Designing a minibinder for a Prevotellaceae T9SS protein

A surface rich in serine and threonine poses a chemical problem: its small polar groups are comfortable in water, and a binder must replace the hydrogen bonds it displaces. This site, on a T9SS C-terminal target domain-containing protein from Prevotellaceae, mixes such residues with hydrophobic ones across short strands and loops.

Target sequence: MGCSSLTSVTIPNSVTTIGGEAFSGCTNLQKVHIGDSVKAIGEYAFDYCTSITQISSEAVVPPTCESGVFTNINKSKCKLIVPKNSLDAYKQAYQWKDFLLIEDNTTGITNTVYNKAGLADVYTIDGTKRLSKASTDEINALPKGVYIVNGKKIIIK

Starting minibinder, 84 residues: MRKLPFELLGSAYLISKDGNLVGLFAFRRKDGSELYVYAELKNGKITYYATDDAEEKYKKVSSLSPEMEEFIRERLERAKRRLR

Here is the predicted structure of the unmutated complex.
């Protein structure tokens, strides 16, 4: 598929099926957005997408994955963002459940995972410094609440 | 043959809600700008939607350059034959 230069893709809401191998070998693909009507994802559709760091899905029901859809993806470093009421479904669905970082989109893209490179200071909403030069892991381990990181609100659930 | 005035960065074939073949295409123009095209083939006609940003919504467009339209049609017709 000559997709070695593709870094981001949005699959629009008019699509119901992602074809087999559709993005296979897209080694520079970093972000995928899946529209709300996708029901099925074909074999090896995202195989060897070795640079993916974010998959967002608007589908309330996890699309049915054929074999090997997410093989050769670093699922411990790829954030999976799903609809608010879909968290449990994605955490249990075949292949979707293999992603370590699953969160909902109730507050947009800054929910519970902070994935910018480098260390960051973390403040509570009242401006008090809560953490100094915290790693992504330290930020994601904060108690439930609202924090300011690099001038943006994030929500830890 | 003439060189195309764009580079294909990637393509994917999908199915729409109406069961129609859809091609998603990412192009780089000569000036380095990128164009993302969603092309739906229905009853021999192609409807184009495009965006300059892969993370934004596609907007319907009446036409693309003749070279790009010809490229997309050839690719969609080839993909359609494989779905027989």
């Amino acid at each position: 598929m000559g997709c070695s230069s593709l870094t981001s893709v949005t699959i629009p809401n008019s699509v119901t099926t992602i074809g087999g191998e559709a993005f296979s070998g897209c080694t520079n693909l970093q972000k995928v957005h899946i529209g709300d009507s996708v029901k099925a994802i074909g074999e090896y559709a995202f195989d060897y997408c070795t640079s993916i760091t974010q998959i967002s899905s608007e589908a309330v029901v996890p699309p049915t994955c054929e074999s090997g859809v997410f093989t050769n993806i670093n699922k411990s470093k790829c954030k999976l963002i799903v609809p608010k009421n879909s968290l449990d479904a994605y955490k249990q669905a075949y292949q979707w459940k293999d992603f370590l970082l699953i969160e909902d989109n109730t507050t947009g893209i800054t929910n519970t995972v902070y994935n910018k490179a480098g260390l960051a200071d973390v403040y509570t909403i009242d401006g008090t410094k809560r953490l100094s030069k915290a790693s992504t892991d330290e930020i994601n381990a904060l108690p439930k609440g609202v924090y300011i990181v690099n001038g943006k609100k994030i929500i830890i659930k | 043959m003439r060189k195309l005035p764009f580079e294909l960065l990637g393509s994917a074939y999908l199915i729409s809600k109406d069961g129609n073949l859809v091609g998603l295409f990412a192009f780089r123009r000569k000036d380095g700008s990128e164009l993302y095209v969603y092309a739906e083939l229905k009853n021999g006609k192609i409807t184009y939607y495009a965006t300059d940003d892969a993370e934004e919504k596609y907007k319907k467009v009446s036409s693309l350059s003749p070279e790009m339209e010809e490229f997309i049609r050839e690719r969609l017709e080839r993909a359609k034959r494989r779905l027989r």

All structures and effects on binding here are computed from a model of the interface, not measured. Mutations are in the binder, and each variant is built from and compared with the best design so far.

1. Binder Leu9 rests against target Ser5, and Glu55 forms a salt bridge with target Lys31. Does L9Y+E55R send predicted binding up, down or nowhere? Down. The variant has no reliable bound position. Arginine may repel the lysine, but the bulky tyrosine could also be responsible.

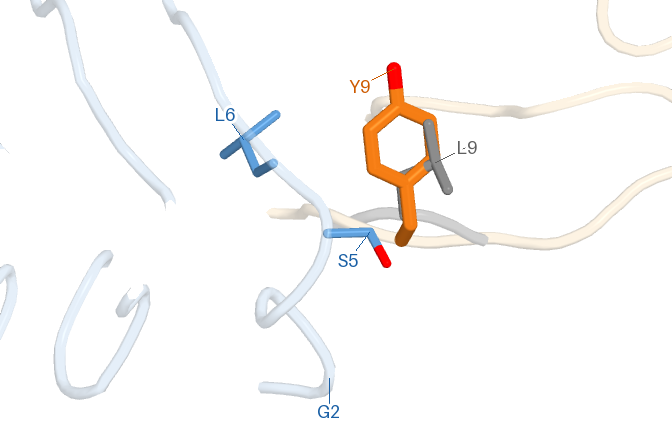
L9Y laid onto the earlier pose near target Gly2, Ser5 and Leu6, with the old side chain gray, the new one orange and target residues blue. These views use one predicted model apiece and draw its polar contacts as dashes; the text counts only contacts that most of the models share.

2. Binder Ala12 touches target Ala22 and Phe23, while Glu55 pairs with target Lys31. Is it true that A12Q+E55D would impair recognition? True, in the prediction. Placement becomes uncertain. Polar glutamine may suit that hydrophobic patch poorly, though its effect is not isolated.

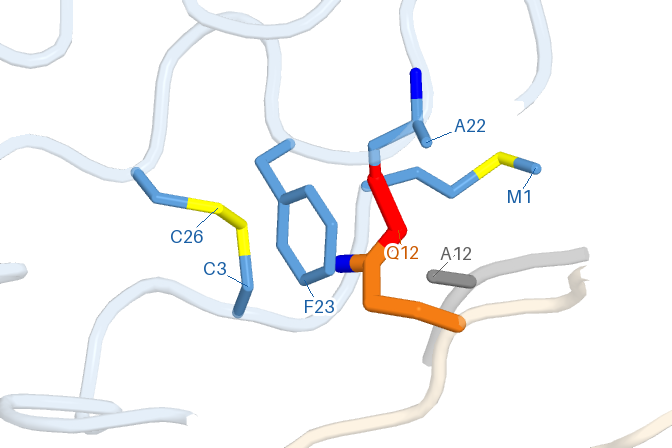
A12Q near target Met1, Ala22 and Phe23.

3. Binder Lys57 sits in a loop with no lasting target contact. Would K57P bind more weakly or more strongly? More strongly, the model predicts, and it is carried forward. Proline makes no lasting contact either, while Tyr13 leaves target Met1 and Ala54 loses its backbone pairing with target Thr10. The contacts don't explain the gain; perhaps proline stiffens the loop.

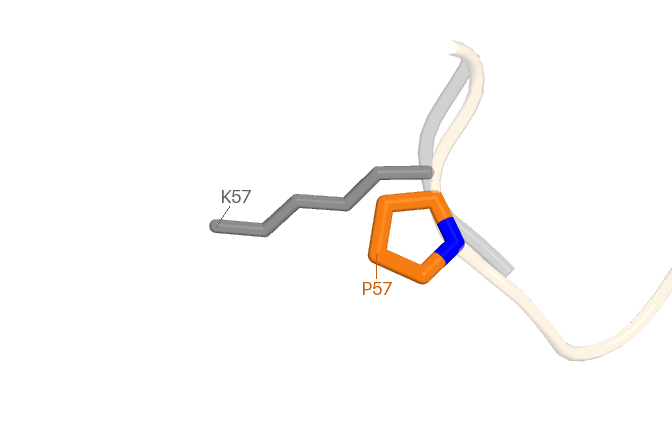
K57P, with no target residue close enough to draw.

4. Binder Tyr38 touches target Pro12 and Val15 and hydrogen-bonds to target Ser14. Tyr58 touches the same proline and bonds to the backbone of target Thr10. Would Y38H+Y58F bind less or more avidly? Far less avidly, by prediction. No dependable pose emerges. Both tyrosine hydroxyls are gone, so lost hydrogen bonds are a plausible cause.

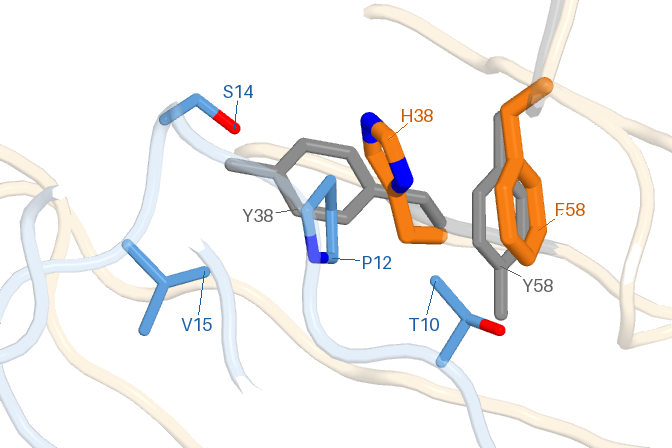
Y38H+Y58F laid onto the earlier pose near target Thr10, Pro12, Ser14 and Val15.

5. Binder Lys17 lies against target Ser14, Thr16 and Ser37, hydrogen-bonding to both serines, while Tyr58 meets target Thr10 and Pro12. Is K17S+Y58Q harmful or helpful? Very harmful to predicted binding. The model cannot settle on a placement. Serine probably lacks lysine's reach, and glutamine offers no ring to cover the proline.

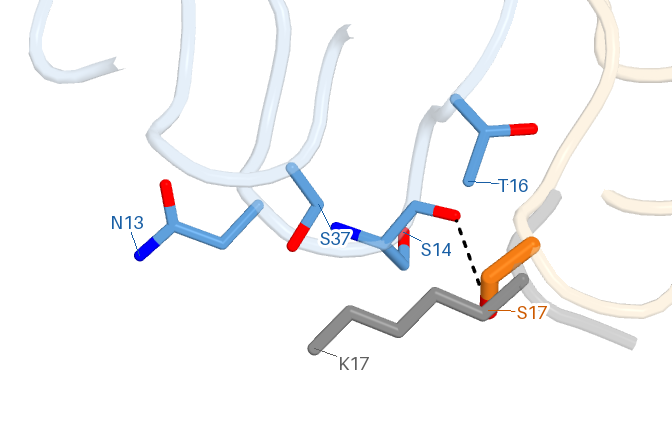
K17S near target Ser14, Thr16 and Ser37.

6. Binder Ala12 faces target Ala22 and Phe23, and the Ser16 backbone bonds to target Thr16. With A12I+S16D, is predicted binding up, down or flat? Sharply down. There is no trustworthy pose to inspect. Branched isoleucine may crowd the interface, or aspartate may bring a charge that is costly to bury.

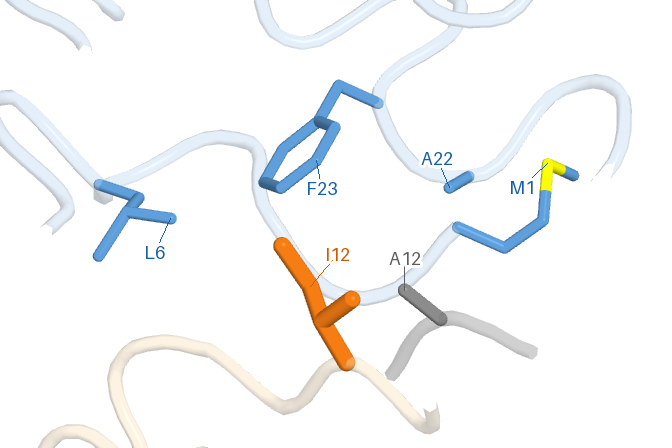
A12I near target Leu6, Ala22 and Phe23.

7. Binder Lys3, in a loop, has no consistent target partner. K3H would impair recognition: true or false? True, as modelled. Histidine finds no partner either. Leu14 gains contact with target Ile11, but hydrogen bonds from Ile15 to target Thr16 and Tyr58 to target Thr10 disappear, suggesting an indirect effect.

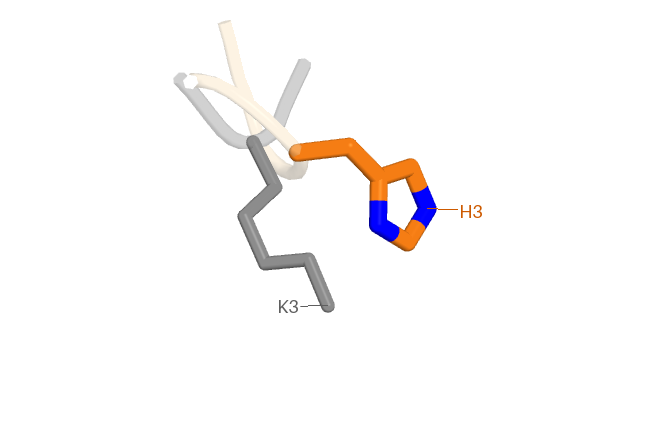
K3H, with no target residue near enough to show.

8. The backbone of binder Ser16 bonds to target Thr16, and Tyr36 grazes target Leu6 and Ser8. Would S16L+Y36N be a weaker or stronger binder? Much weaker, the model suggests. Its position on the target is unresolved. Leucine may be too bulky, or the tyrosine may support the binder's own sheet.

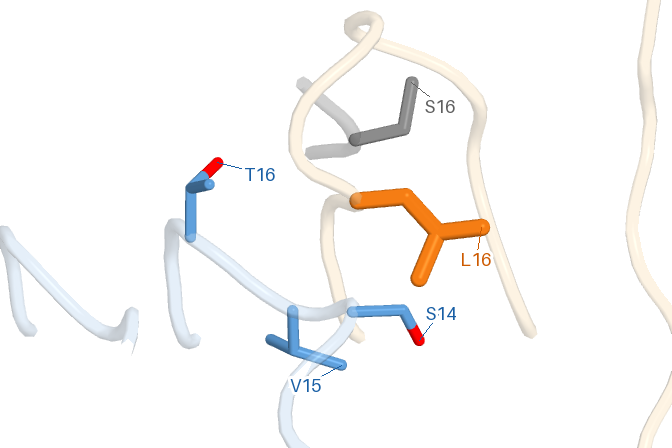
S16L near target Ser14, Val15 and Thr16.

9. Binder Tyr36 skims target Leu6 and Ser8, and Glu55 pairs with target Lys31. Does Y36Q+E55D bind less or more avidly? Far less avidly, as computed. Gln36 keeps the light contacts, Asp55 trades the salt bridge for a hydrogen bond to target Ser8, and Tyr58 leaves target Pro12. Either mutation might unsettle this end of the interface.

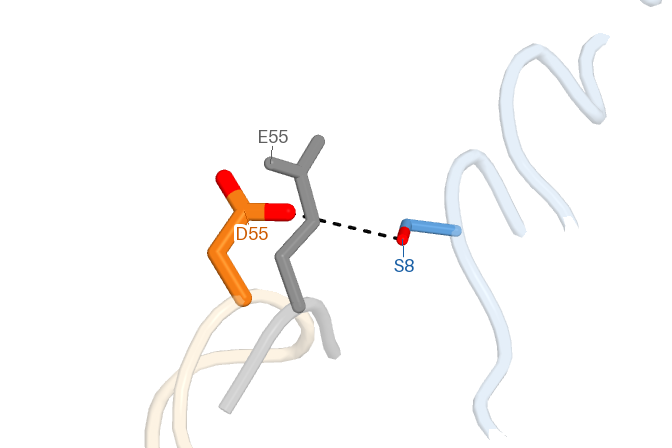
E55D near target Ser8, with the old binder laid onto the new pose.

10. Binder Tyr38 meets target Pro12, Ser14 and Val15, and Glu55 reaches target Lys31. Does Y38L+E55S harm or help? It harms predicted binding. Leu38 keeps only the proline contact, and Ser55 bonds through its backbone to target Thr10. The salt bridge goes, as does Tyr58's hold on target Thr10 and Pro12. New packing elsewhere apparently cannot compensate.

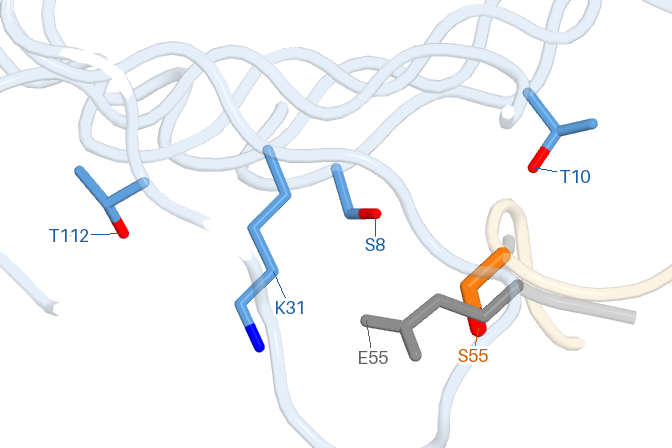
E55S near target Ser8, Thr10 and Lys31.

11. Binder Leu9 leans on target Ser5, and Ala12 on target Ala22 and Phe23. Does L9M+A12G move predicted binding up, down or not at all? Far up, and both mutations are kept. Met9 still touches target Ser5 and now pairs backbone to backbone with it and target Leu6, while Gly12 only brushes alanine's former partners. Flexible methionine and tiny glycine may let the strand settle closer, though neither can be credited alone.

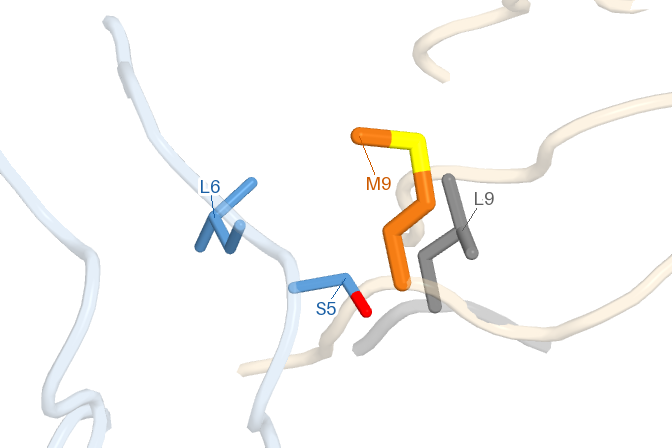
L9M near target Ser5 and Leu6.

12. Neither binder Val22, in the second strand, nor loop residue Glu56 steadily touches the target. Is it true that V22A+E56I would impair recognition? No, recognition is predicted to improve, and both are carried forward. Neither new residue gains a lasting contact, but Lys17 packs against target Ser37, and Leu24 replaces Leu14 against target Ile11. The cause is unclear and probably indirect.

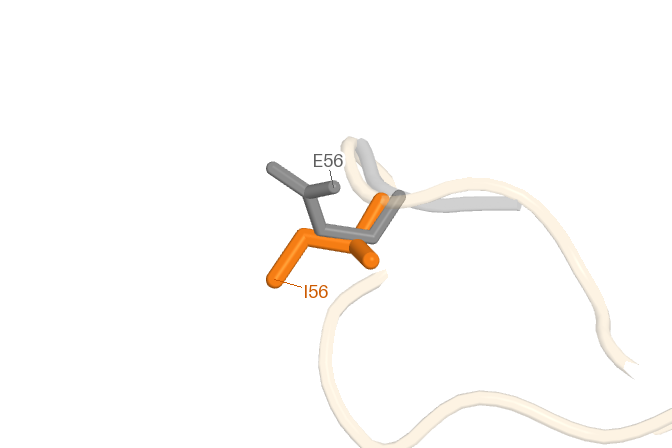
E56I, with no target residue within drawing distance.

13. Binder Met9 pairs with the backbone of target Ser5 and Leu6, and Arg28 just reaches that serine. Would M9E+R28N bind more weakly or more strongly? More weakly, by prediction. The binder shifts, with Asn28 still grazing target Ser5. Glu9 touches that serine and hydrogen-bonds to it, but the backbone pairing is lost, which may explain the decline.

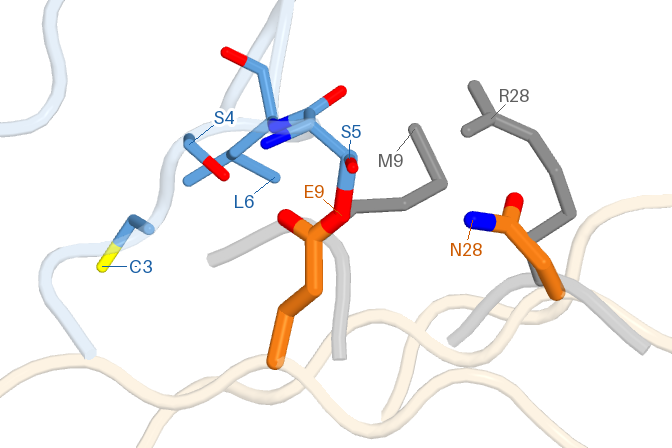
M9E+R28N near target Ser4, Ser5 and Leu6, with the old binder laid onto the new pose.

14. Binder Glu55 forms its salt bridge with target Lys31. Would E55D alone bind less or more avidly? About equally, the model predicts, so glutamate stays. The shorter acid keeps the bridge. This points suspicion at A12Q and Y36Q in variants 2 and 9, although those were built on earlier designs.

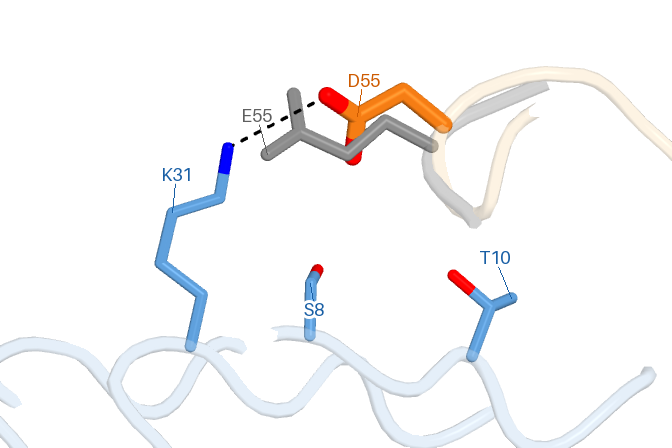
E55D near target Ser8, Thr10 and Lys31.

15. Binder Ser16 and Ala54 bond through their backbones to target Thr16 and Thr10, respectively, and Ala54 touches target Ser8. Is S16N+A54P harmful or helpful? Neither, as modelled, and it is not kept. Those contacts survive, though Lys17 stops packing against target Ser37. The bonds probably persist because they use the binder's main chain.

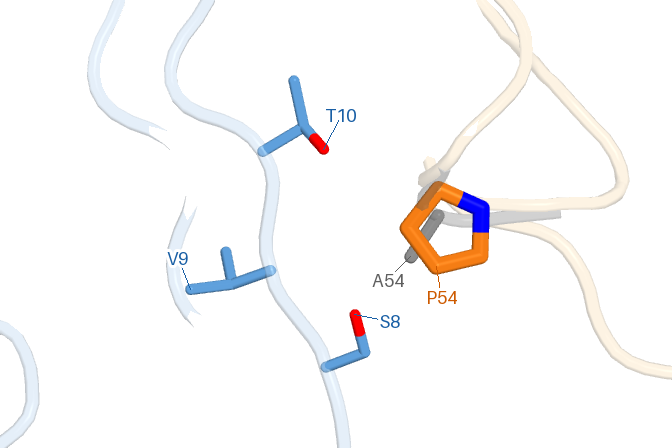
A54P near target Ser8, Val9 and Thr10.

16. Binder Ala54 sits against target Ser8 and bonds to target Thr10. With A54P alone, is predicted binding up, down or flat? Flat, so alanine remains. Proline makes the same contacts, suggesting that the loop already accommodates its ring.

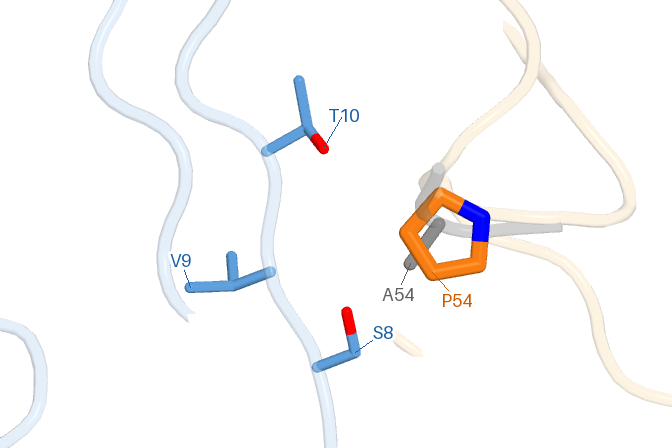
A54P beside target Ser8, Val9 and Thr10.

17. Binder Ala54 meets target Ser8 and Thr10, and Glu55 pairs with target Lys31. A54P+E55D would impair recognition: true or false? False; predicted recognition holds steady, and the design is unchanged. Both positions retain their contacts, so these separately tolerated mutations also seem compatible.

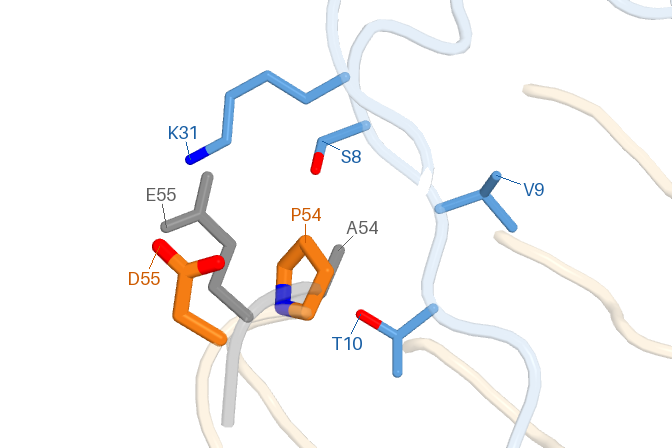
A54P+E55D near target Ser8, Thr10 and Lys31.

18. Binder Leu14 nestles against target Val15 and Ile18. Would L14F bind more weakly or more strongly? Probably neither; the predictions are roughly equal, and leucine stays. Phenylalanine also reaches target Ile11 and Phe23, but Leu24 trades target Ile11 for Val9, and Met9 loses its backbone bond to target Ser5. Gains and losses may cancel.

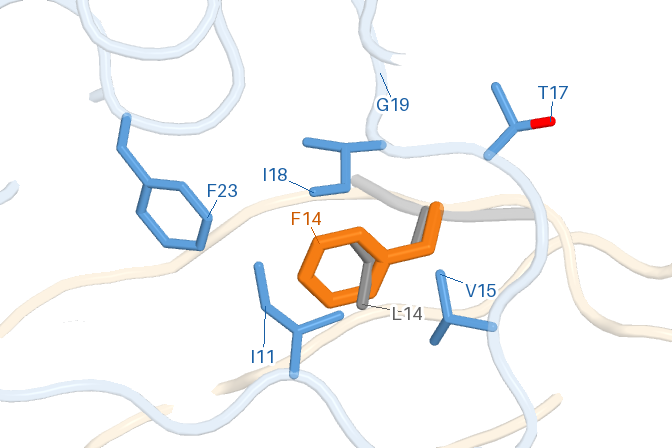
L14F near target Ile11, Val15, Ile18 and Phe23.

The best design overall is variant 12, carrying L9M+A12G+V22A+E56I+K57P. It has a confidently modelled interface and is predicted to bind far better than the start.

Final sequence: MRKLPFELMGSGYLISKDGNLAGLFAFRRKDGSELYVYAELKNGKITYYATDDAEIPYKKVSSLSPEMEEFIRERLERAKRRLR

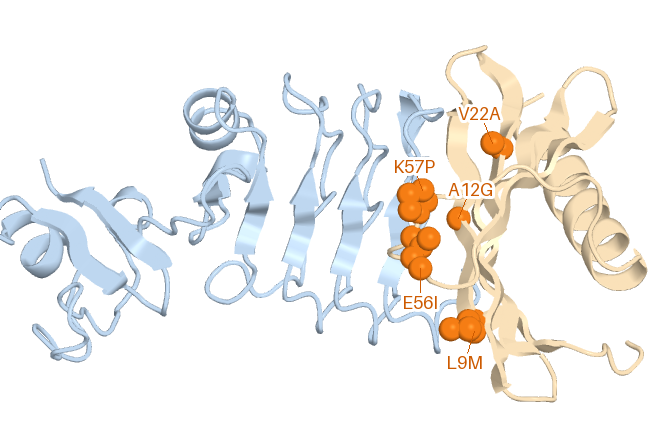
The final complex, with the target pale blue, the binder pale orange and side chains that differ from the start as orange spheres.

The predictions favor a binder whose first strand and adjoining loop, from Met9 to Lys17, hydrogen-bond along the target's backbone. Methionine at 9 together with glycine at 12 suits this arrangement. Hydrophobic side chains at binder positions 14 (leucine or phenylalanine) and 24 cover target Ile11, Val15 and Ile18. Binder Tyr38 and Tyr58 flank target Pro12, Lys17 reaches target Ser37, and either acid at 55 can pair with target Lys31. Position 54 accepts alanine or proline, and away from direct contact the predictions favor K57P and the pair V22A+E56I.

The changes to avoid are K3H and, less certainly because they were tried only in pairs, larger residues at 12, tyrosine or glutamate at 9, leucine or aspartate at 16, and loss of binder Lys17, Arg28, Tyr36, Tyr38, Tyr58 or the negative charge at 55.